# Fitting a nanobody to a Halogeometricum nucleotidyltransferase domain

The target is a nucleotidyltransferase domain-containing protein from an unclassified Halogeometricum: MTGKSGKSPEEIAEITGGDIEEIRAAFESVRIIRAPENTDTEDIATHVRSIAARNDLTLDKVIVYGSVARQEATSESDVDLVVVSADFVDVGFHERAGGIYWEWDTDRYPVPDLIALTPEEFEQRRMREGDVVQIAAQQGLHF

The starting binder is a nanobody (VHH): EVQLVESGGGLVQAGGSLRLSCVASGIIVELSYLAWYRQPPGNERDWVATIIRELTYYADSVKGRFTVSRDNAKNTLYLQMNSLEPEDTATYYCWDMQRDIWGQGTLVTVSS

Structure prediction before any mutation:
């Protein structure tokens, strides 16, 4: 089994407590085991802010939420992010995060899922019942 | 282009059931953060239900009566509405929270 981890069958068995023979069989069919993606939320937030700086964006807030923030992430998990910047004013919603997606280090970090908001949009949506931004603001990790 | 299209609304007697559909294009429903909202006549848009991956959340007023679900093969979000009450009369919208895109809505009228 190649898995996303990049680890040997022996390392996977140690980490997971799994059956070494089953893991070895999967390993032989795949040939490559990668190291697990970095889910350290402070490192992820630093990565986001460094990309933003290179793109001349000043981020007022970075919020990591979802399974990565709850320490429940799997190898299949995206990292869920809300980023807030006054620099997004007059920028089309779908154009705001392009630089962050483009420069994201997908070899080191989980694939990002970004909601990019102006400060005014963030205040509206964090107050909206049922909005994922409310969940992020209340339960997420703020950087 | 992302598009959300609701359907399945109509006239139903109190106590009845309806299933609403929200068919998506340009996004993958399985990977999206989606919600149902409703706008009663002359009122503000109210939250109904939210689905985020495997997690579902419901407004107190619909809990136990409404169920949000999806069919990933059809790229469709559903709202199963049971034990309908006249107060459930509204235009129902699906919303993609990540892309801030709303559907056009489908009208549900519950007669007393």

The site combines an acidic patch (Asp80 and Asp113, near Tyr65), a loop from Arg128 to Asp131, and hydrophobic helix residues such as Val132 and Ile135. The nanobody meets it with its framework and three binding loops, CDR1 to CDR3.

All structures and binding effects here are computer predictions, not measurements. Numbering is sequential along each chain rather than following an antibody scheme. Each candidate is compared with the parent sequence, the best design so far, and residues below belong to the binder unless assigned to the target.

## The binding loops and the acidic patch

What happens when arginine 53 changes to aspartate in CDR2, and arginine 99 to asparagine in CDR3?

Result: Predicted binding improves, and both changes enter the parent sequence. Arg53 forms a salt bridge with target Asp80, whereas Asp53 finds no steady partner. Asn99 rests against target His94, as Arg99 does. These contacts do not explain the gain, and neither change can be credited alone.

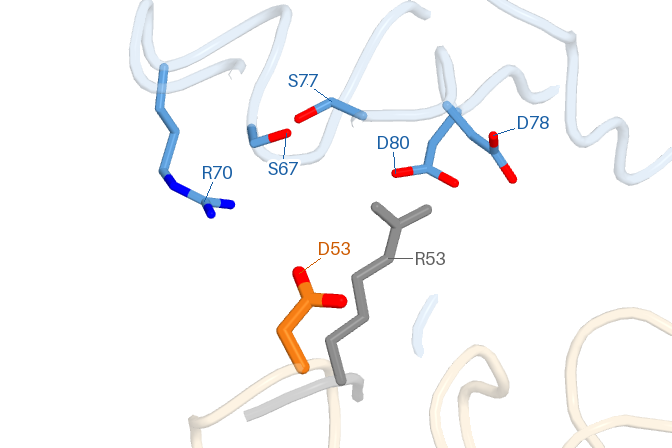
Arginine 53 to aspartate, with the old side chain gray, the new one orange, and target residues including Ser67, Arg70 and Asp80 blue. In every panel, a dashed line is a polar contact in that particular model; the text follows the consensus of the predictions, so the two can differ.

How does tyrosine 33 to phenylalanine in CDR1 fare alongside aspartate 100 to arginine in CDR3?

Result: The candidate scores far below its parent and cannot be placed reliably on the target. Tyr33 lies against target Tyr65, Asp80 and Val132 and hydrogen-bonds to that aspartate, while Asp100 has no steady contact in this parent. Losing the hydroxyl, reversing the charge, or both could be responsible.

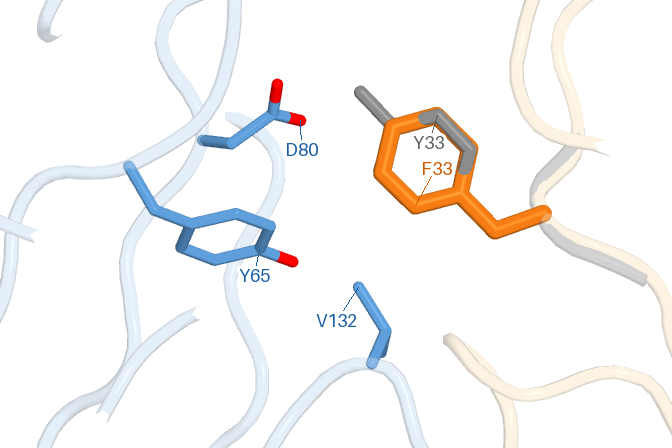
Tyrosine 33 to phenylalanine, overlaid on the parent's pose, with target Tyr65, Asp80 and Val132.

What about two amides, from tyrosine 33 to asparagine and, in CDR2, threonine 50 to glutamine?

Result: Predicted binding is greatly reduced. Asn33 gives up the ring's contacts and only grazes target Val132. Gln50 touches target Gly130 but lacks threonine's hydrogen bond to its backbone. The nanobody also shifts, and its Tyr57 leaves target Ile135.

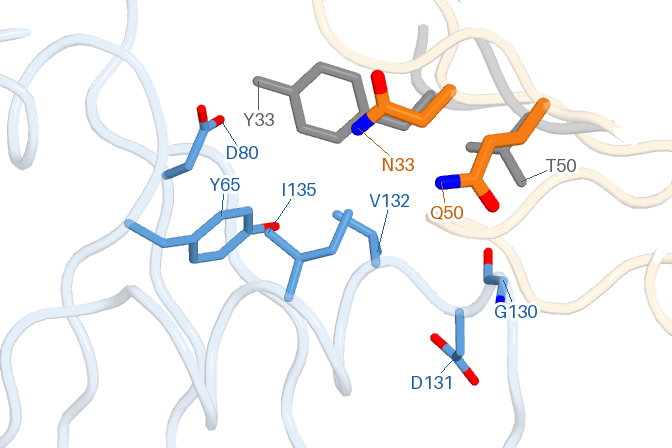
Tyrosine 33 to asparagine and threonine 50 to glutamine, with target Tyr65, Asp80, Gly130 and Val132.

What follows from changing isoleucine 52 to valine in CDR2, and aspartate 100 to asparagine?

Result: This candidate is predicted to bind far worse. Val52 still meets target Val132, and Asn100 gains contact with target Phe93, so the contacts offer no clear cause. Even removing just one carbon and one charge can carry a large predicted cost.

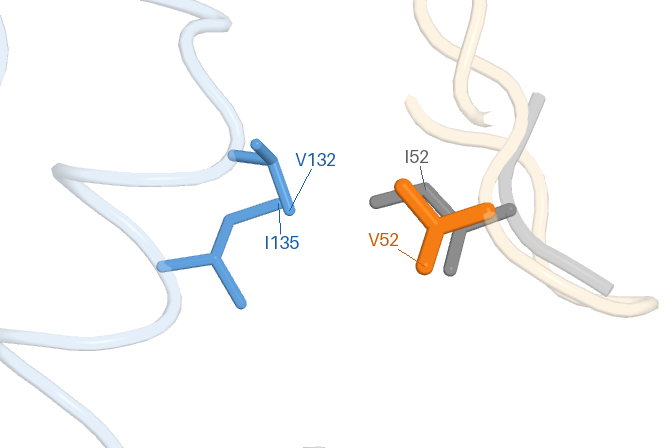
Isoleucine 52 to valine, beside target Val132 and Ile135.

Suppose isoleucine 52 to valine is paired instead with tyrosine 33 to tryptophan?

Result: The pair scores below the parent. Val52 again keeps its contact with target Val132. Trp33 reaches further, adding target Asp113, Leu114 and Ile115, and its hydrogen bond goes to target Asp113 rather than Asp80. Broader contact does not guarantee a gain, though either change could cause this loss.

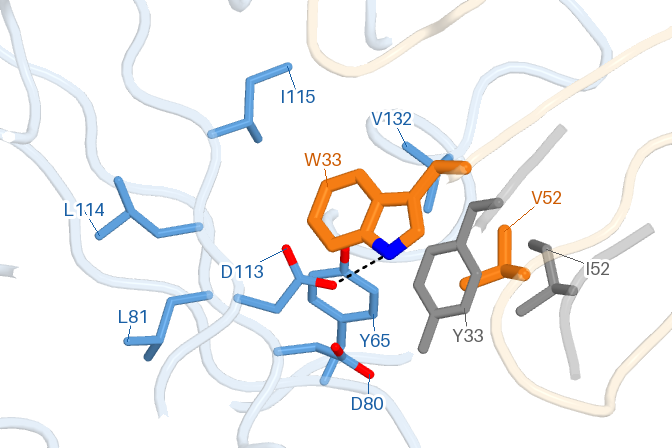
Tyrosine 33 to tryptophan and isoleucine 52 to valine, with target Tyr65, Asp80, Asp113 and Val132.

## Along the target's Arg128 to Asp131 loop

What does threonine 50 to glutamine do on its own?

Result: Predicted binding is reduced. The hydrogen bond to the backbone of target Gly130 gives way to simple contact, and Tyr57 loses target Ile135, although Asp53 gains a salt bridge with target Arg70. Threonine's short reach probably suits this close approach to the backbone. The larger drop when Asn33 accompanies this change suggests that Asn33 has its own cost.

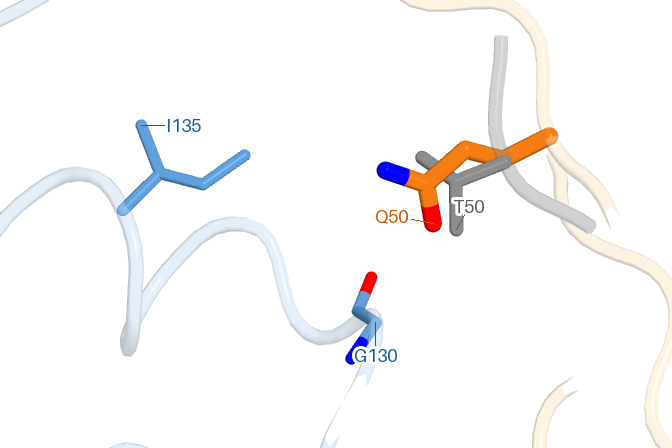
Threonine 50 to glutamine, with target Gly130 and Ile135.

How does the nanobody respond to tryptophan 95 to methionine in CDR3?

Result: It scores far below the parent, with no dependable pose. Trp95 lies against target Arg125, Arg128 and Asp131. A broad aromatic face suits arginine's flat, charged group, and a thin, flexible methionine probably cannot replace it.

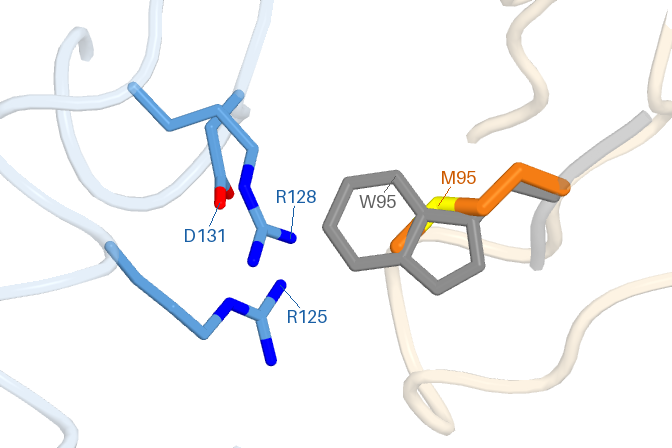
Tryptophan 95 to methionine, overlaid on the parent's pose, with target Arg125, Arg128 and Asp131.

## CDR1 and the flanks of the interface

What is the effect of leucine 31 to aspartate in CDR1?

Result: The candidate is predicted to bind better and becomes the parent sequence. Leu31 has no steady partner, while Asp31 hydrogen-bonds to Thr2 near the target's N terminus. The gain may come from that bond, or from making an unused hydrophobic position polar.

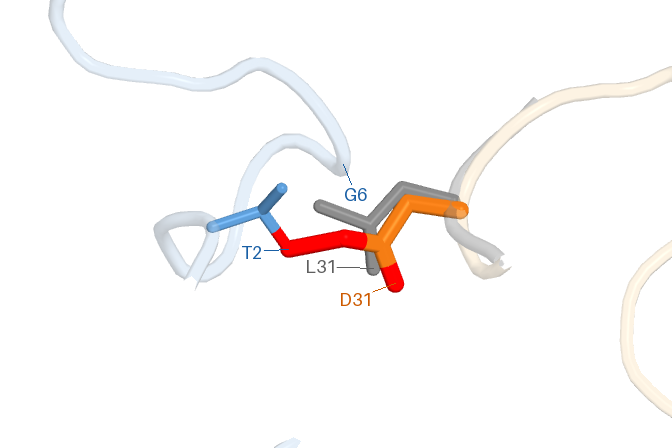
Leucine 31 to aspartate, with the old binder overlaid on the new pose beside target Thr2 and Gly6.

Where does aspartate 100 to tyrosine leave the design?

Result: Predicted binding falls sharply, and no reliable pose emerges. In this parent, Asp100 sits against target Phe93. An aromatic neighbor might seem to invite another ring, but aspartate may be supporting the shape of CDR3 or the binder's charge balance.

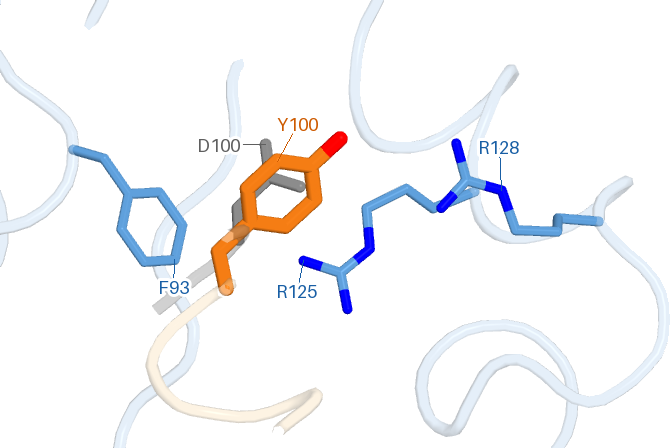
Aspartate 100 to tyrosine, with target Phe93, Arg125 and Arg128.

What comes of isoleucine 28 to histidine and tyrosine 33 to histidine, both in CDR1?

Result: The candidate scores above its parent, and both changes are carried forward. His28 gives up isoleucine's contact with target Thr2. His33 stays against target Tyr65 and Val132 and hydrogen-bonds to both Tyr65 and Asp80 of the target. Its two ring nitrogens plausibly suit this polar spot, although this candidate cannot separate the two changes.

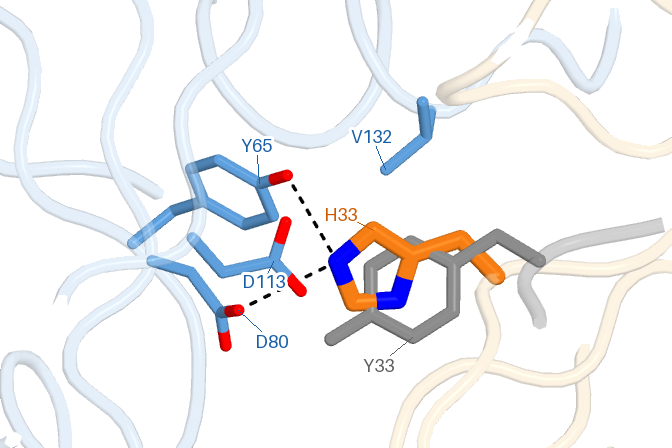
Tyrosine 33 to histidine, with target Tyr65, Asp80, Asp113 and Val132.

How do leucine 55 to proline in CDR2 and asparagine 99 to serine fare together?

Result: They are predicted to weaken binding greatly. Leu55 rests on target Arg70, which Pro55 hardly reaches, while either residue at 99 only brushes target Phe93 and His94. Lost packing or proline's constraint on the backbone may be responsible, but serine is not ruled out.

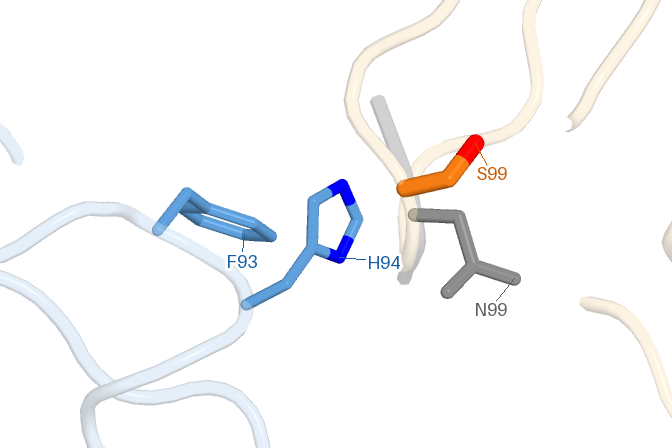
Asparagine 99 to serine, near target Phe93 and His94.

## Around the target's Arg125 and Ile135

What if tyrosine 57 changes to serine in CDR2, and tryptophan 95 to histidine?

Result: The candidate scores far below the parent. Tyr57 covers target Ile135 and hydrogen-bonds to target Gln139, and Trp95 lies against the target's Arg125, Arg128 and Asp131. Neither smaller replacement holds a steady contact, and framework Tyr37 loses its bond to the backbone of target Asp131. The large rings seem to supply needed reach.

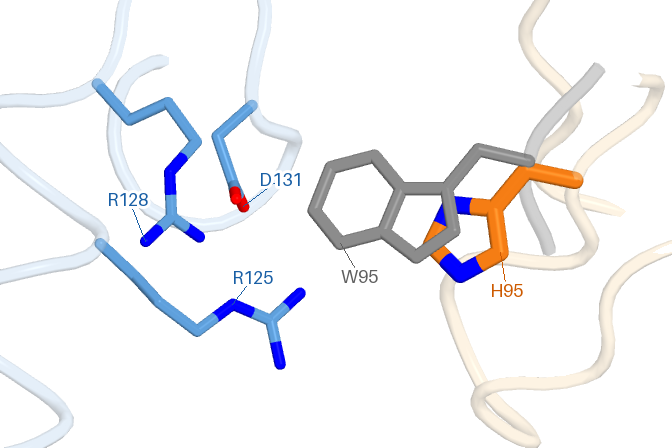
Tryptophan 95 to histidine, with target Arg125, Arg128 and Asp131.

And what of larger side chains, with threonine 50 to tyrosine and tyrosine 57 to tryptophan?

Result: Predicted binding is much reduced, and the nanobody's placement is uncertain. A ring at 50 may crowd target Gly130, and tryptophan lacks the hydroxyl that tyrosine can offer target Gln139. Without a trustworthy pose, both explanations remain tentative.

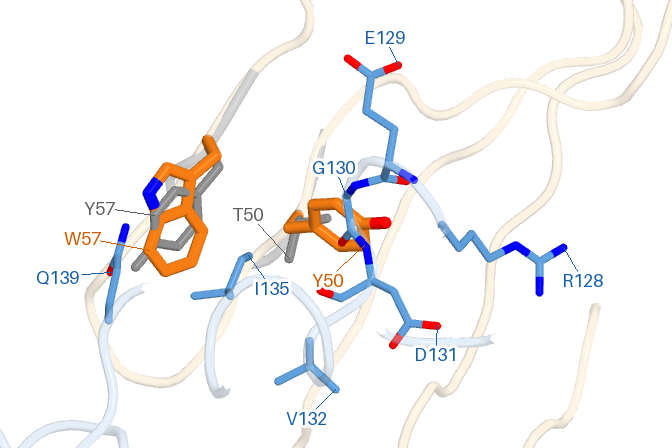
Threonine 50 to tyrosine and tyrosine 57 to tryptophan, overlaid on the parent's pose, with target Gly130, Ile135 and Gln139.

## Between the target's Asp80 and Val132

How does a candidate with histidine 33 to proline and aspartate 53 to alanine compare?

Result: It is predicted to bind far worse. Pro33 retains only the contact with target Val132, losing both hydrogen bonds. Ala53 lacks the bond that Asp53 makes in this parent to the backbone of target Ser67, and Tyr37 loses its bond to target Asp131. Dismantling this polar network probably explains the drop.

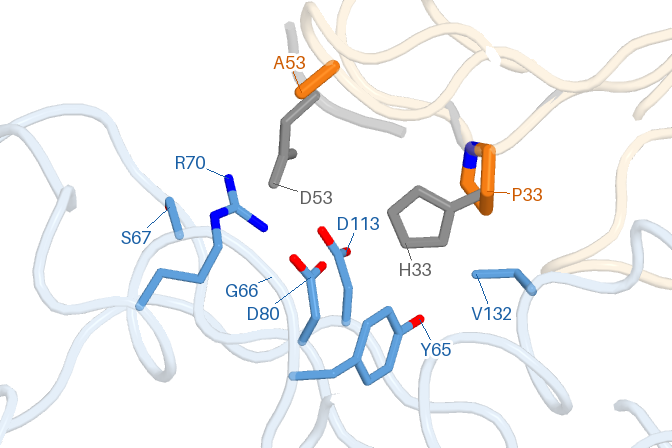
Histidine 33 to proline and aspartate 53 to alanine, with target Tyr65, Ser67, Asp80 and Val132.

What does returning aspartate 53 to arginine do?

Result: Predicted binding is essentially unchanged, so the parent stays. Asp53 bonds to target Ser67 but sits near the like charge of target Asp80. Arg53 instead forms salt bridges with target Asp78, Asp80 and Asp113. The cost of stripping water from these charges may offset their attraction.

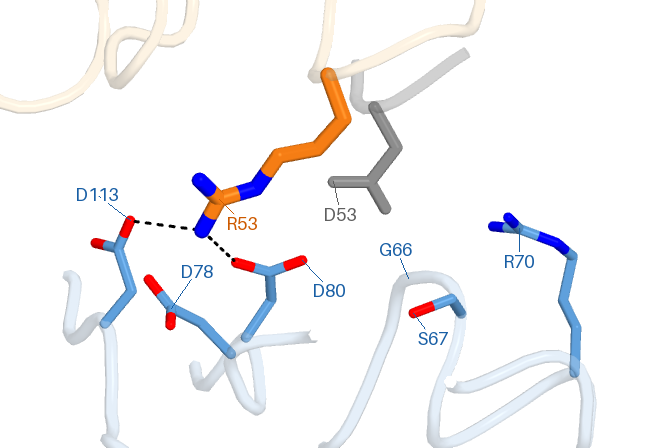
Aspartate 53 to arginine, with target Ser67, Asp78, Asp80 and Asp113.

What happens with isoleucine 52 to leucine and asparagine 99 to arginine?

Result: The candidate scores about level with the parent and is not adopted. Leu52 covers target Val132 and Ile135 as isoleucine does, and position 99 still only skims target Phe93 and His94. A hydrophobic side chain of equal size appears to serve at 52.

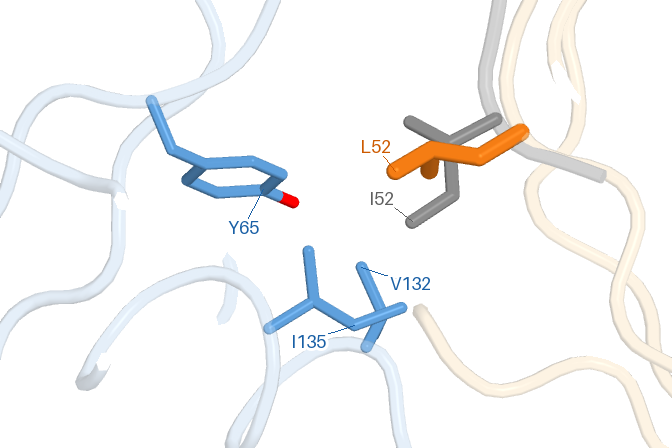
Isoleucine 52 to leucine, with target Tyr65, Val132 and Ile135.

What if histidine 33 to tyrosine accompanies aspartate 53 to arginine?

Result: Predicted binding is reduced. Arg53 makes the same salt bridges as before, but Tyr33 lacks the hydrogen bond to target Tyr65, and Tyr37 loses its bond to target Asp131. Because Arg53 alone is about neutral, the comparison favors histidine over tyrosine at 33.

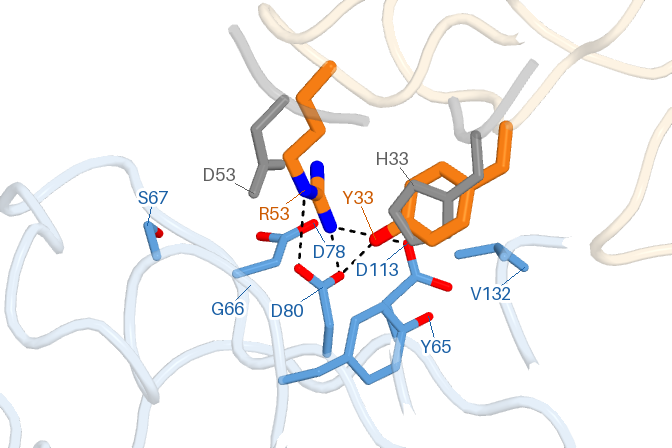
Histidine 33 to tyrosine and aspartate 53 to arginine, with target Tyr65, Asp78, Asp80 and Asp113.

How does aspartate 53 to glutamine affect the design?

Result: Predicted binding stays about the same, and the parent is kept. Gln53 removes the like-charge pairing and hydrogen-bonds to target Asp80, but gives up the bond to target Ser67. These effects may roughly cancel.

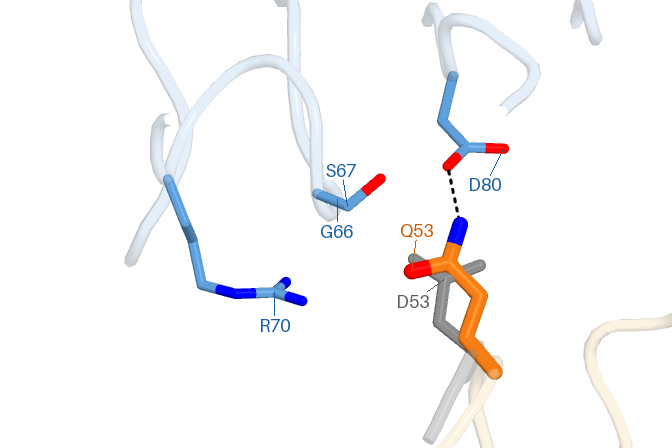
Aspartate 53 to glutamine, with target Ser67, Arg70 and Asp80.

## The whole interface

The best design carries His28, Asp31, His33, Asp53 and Asn99, has a confidently modelled interface, and is predicted to bind far better than the start: EVQLVESGGGLVQAGGSLRLSCVASGIHVEDSHLAWYRQPPGNERDWVATIIDELTYYADSVKGRFTVSRDNAKNTLYLQMNSLEPEDTATYYCWDMQNDIWGQGTLVTVSS

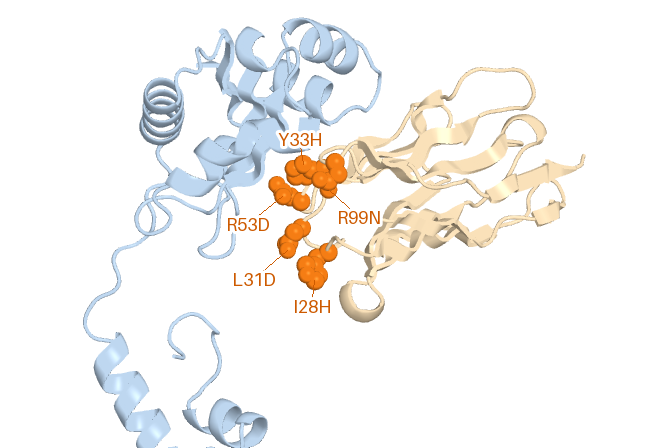
The whole final complex, with the target pale blue, the binder pale orange, and side chains that differ from the start as orange spheres.

At the target's Tyr65 and Asp80, the predictions favor a compact polar ring, His33, that bonds to both. Nearby position 53 is more permissive: aspartate, arginine and glutamine score alike, so the acidic patch does not demand a positive partner. At 31, aspartate is preferred to leucine, although its bond to target Thr2 is not among the final contacts.

Along the target's loop, the predictions favor short, hydrogen-bonding Thr50 and broad, aromatic Trp95. Framework Tyr37 and Trp47 also hold this loop, while Met97 and Gln98 bond to target Arg125 and Asp113 respectively, though alternatives to these residues are untested. Paired changes give more tentative support for isoleucine or leucine at 52 against target Val132 and Ile135, Leu55 against target Arg70, and Tyr57 against target Ile135 and Gln139.

The predictions argue most directly against glutamine at 50, methionine at 95 and tyrosine at 100. Every candidate that replaces Asp100 scores far lower, even though its target contact comes and goes. Overall, they favor keeping the large rings and the hydrogen bonds to the target's backbone over adding bulk or salt bridges.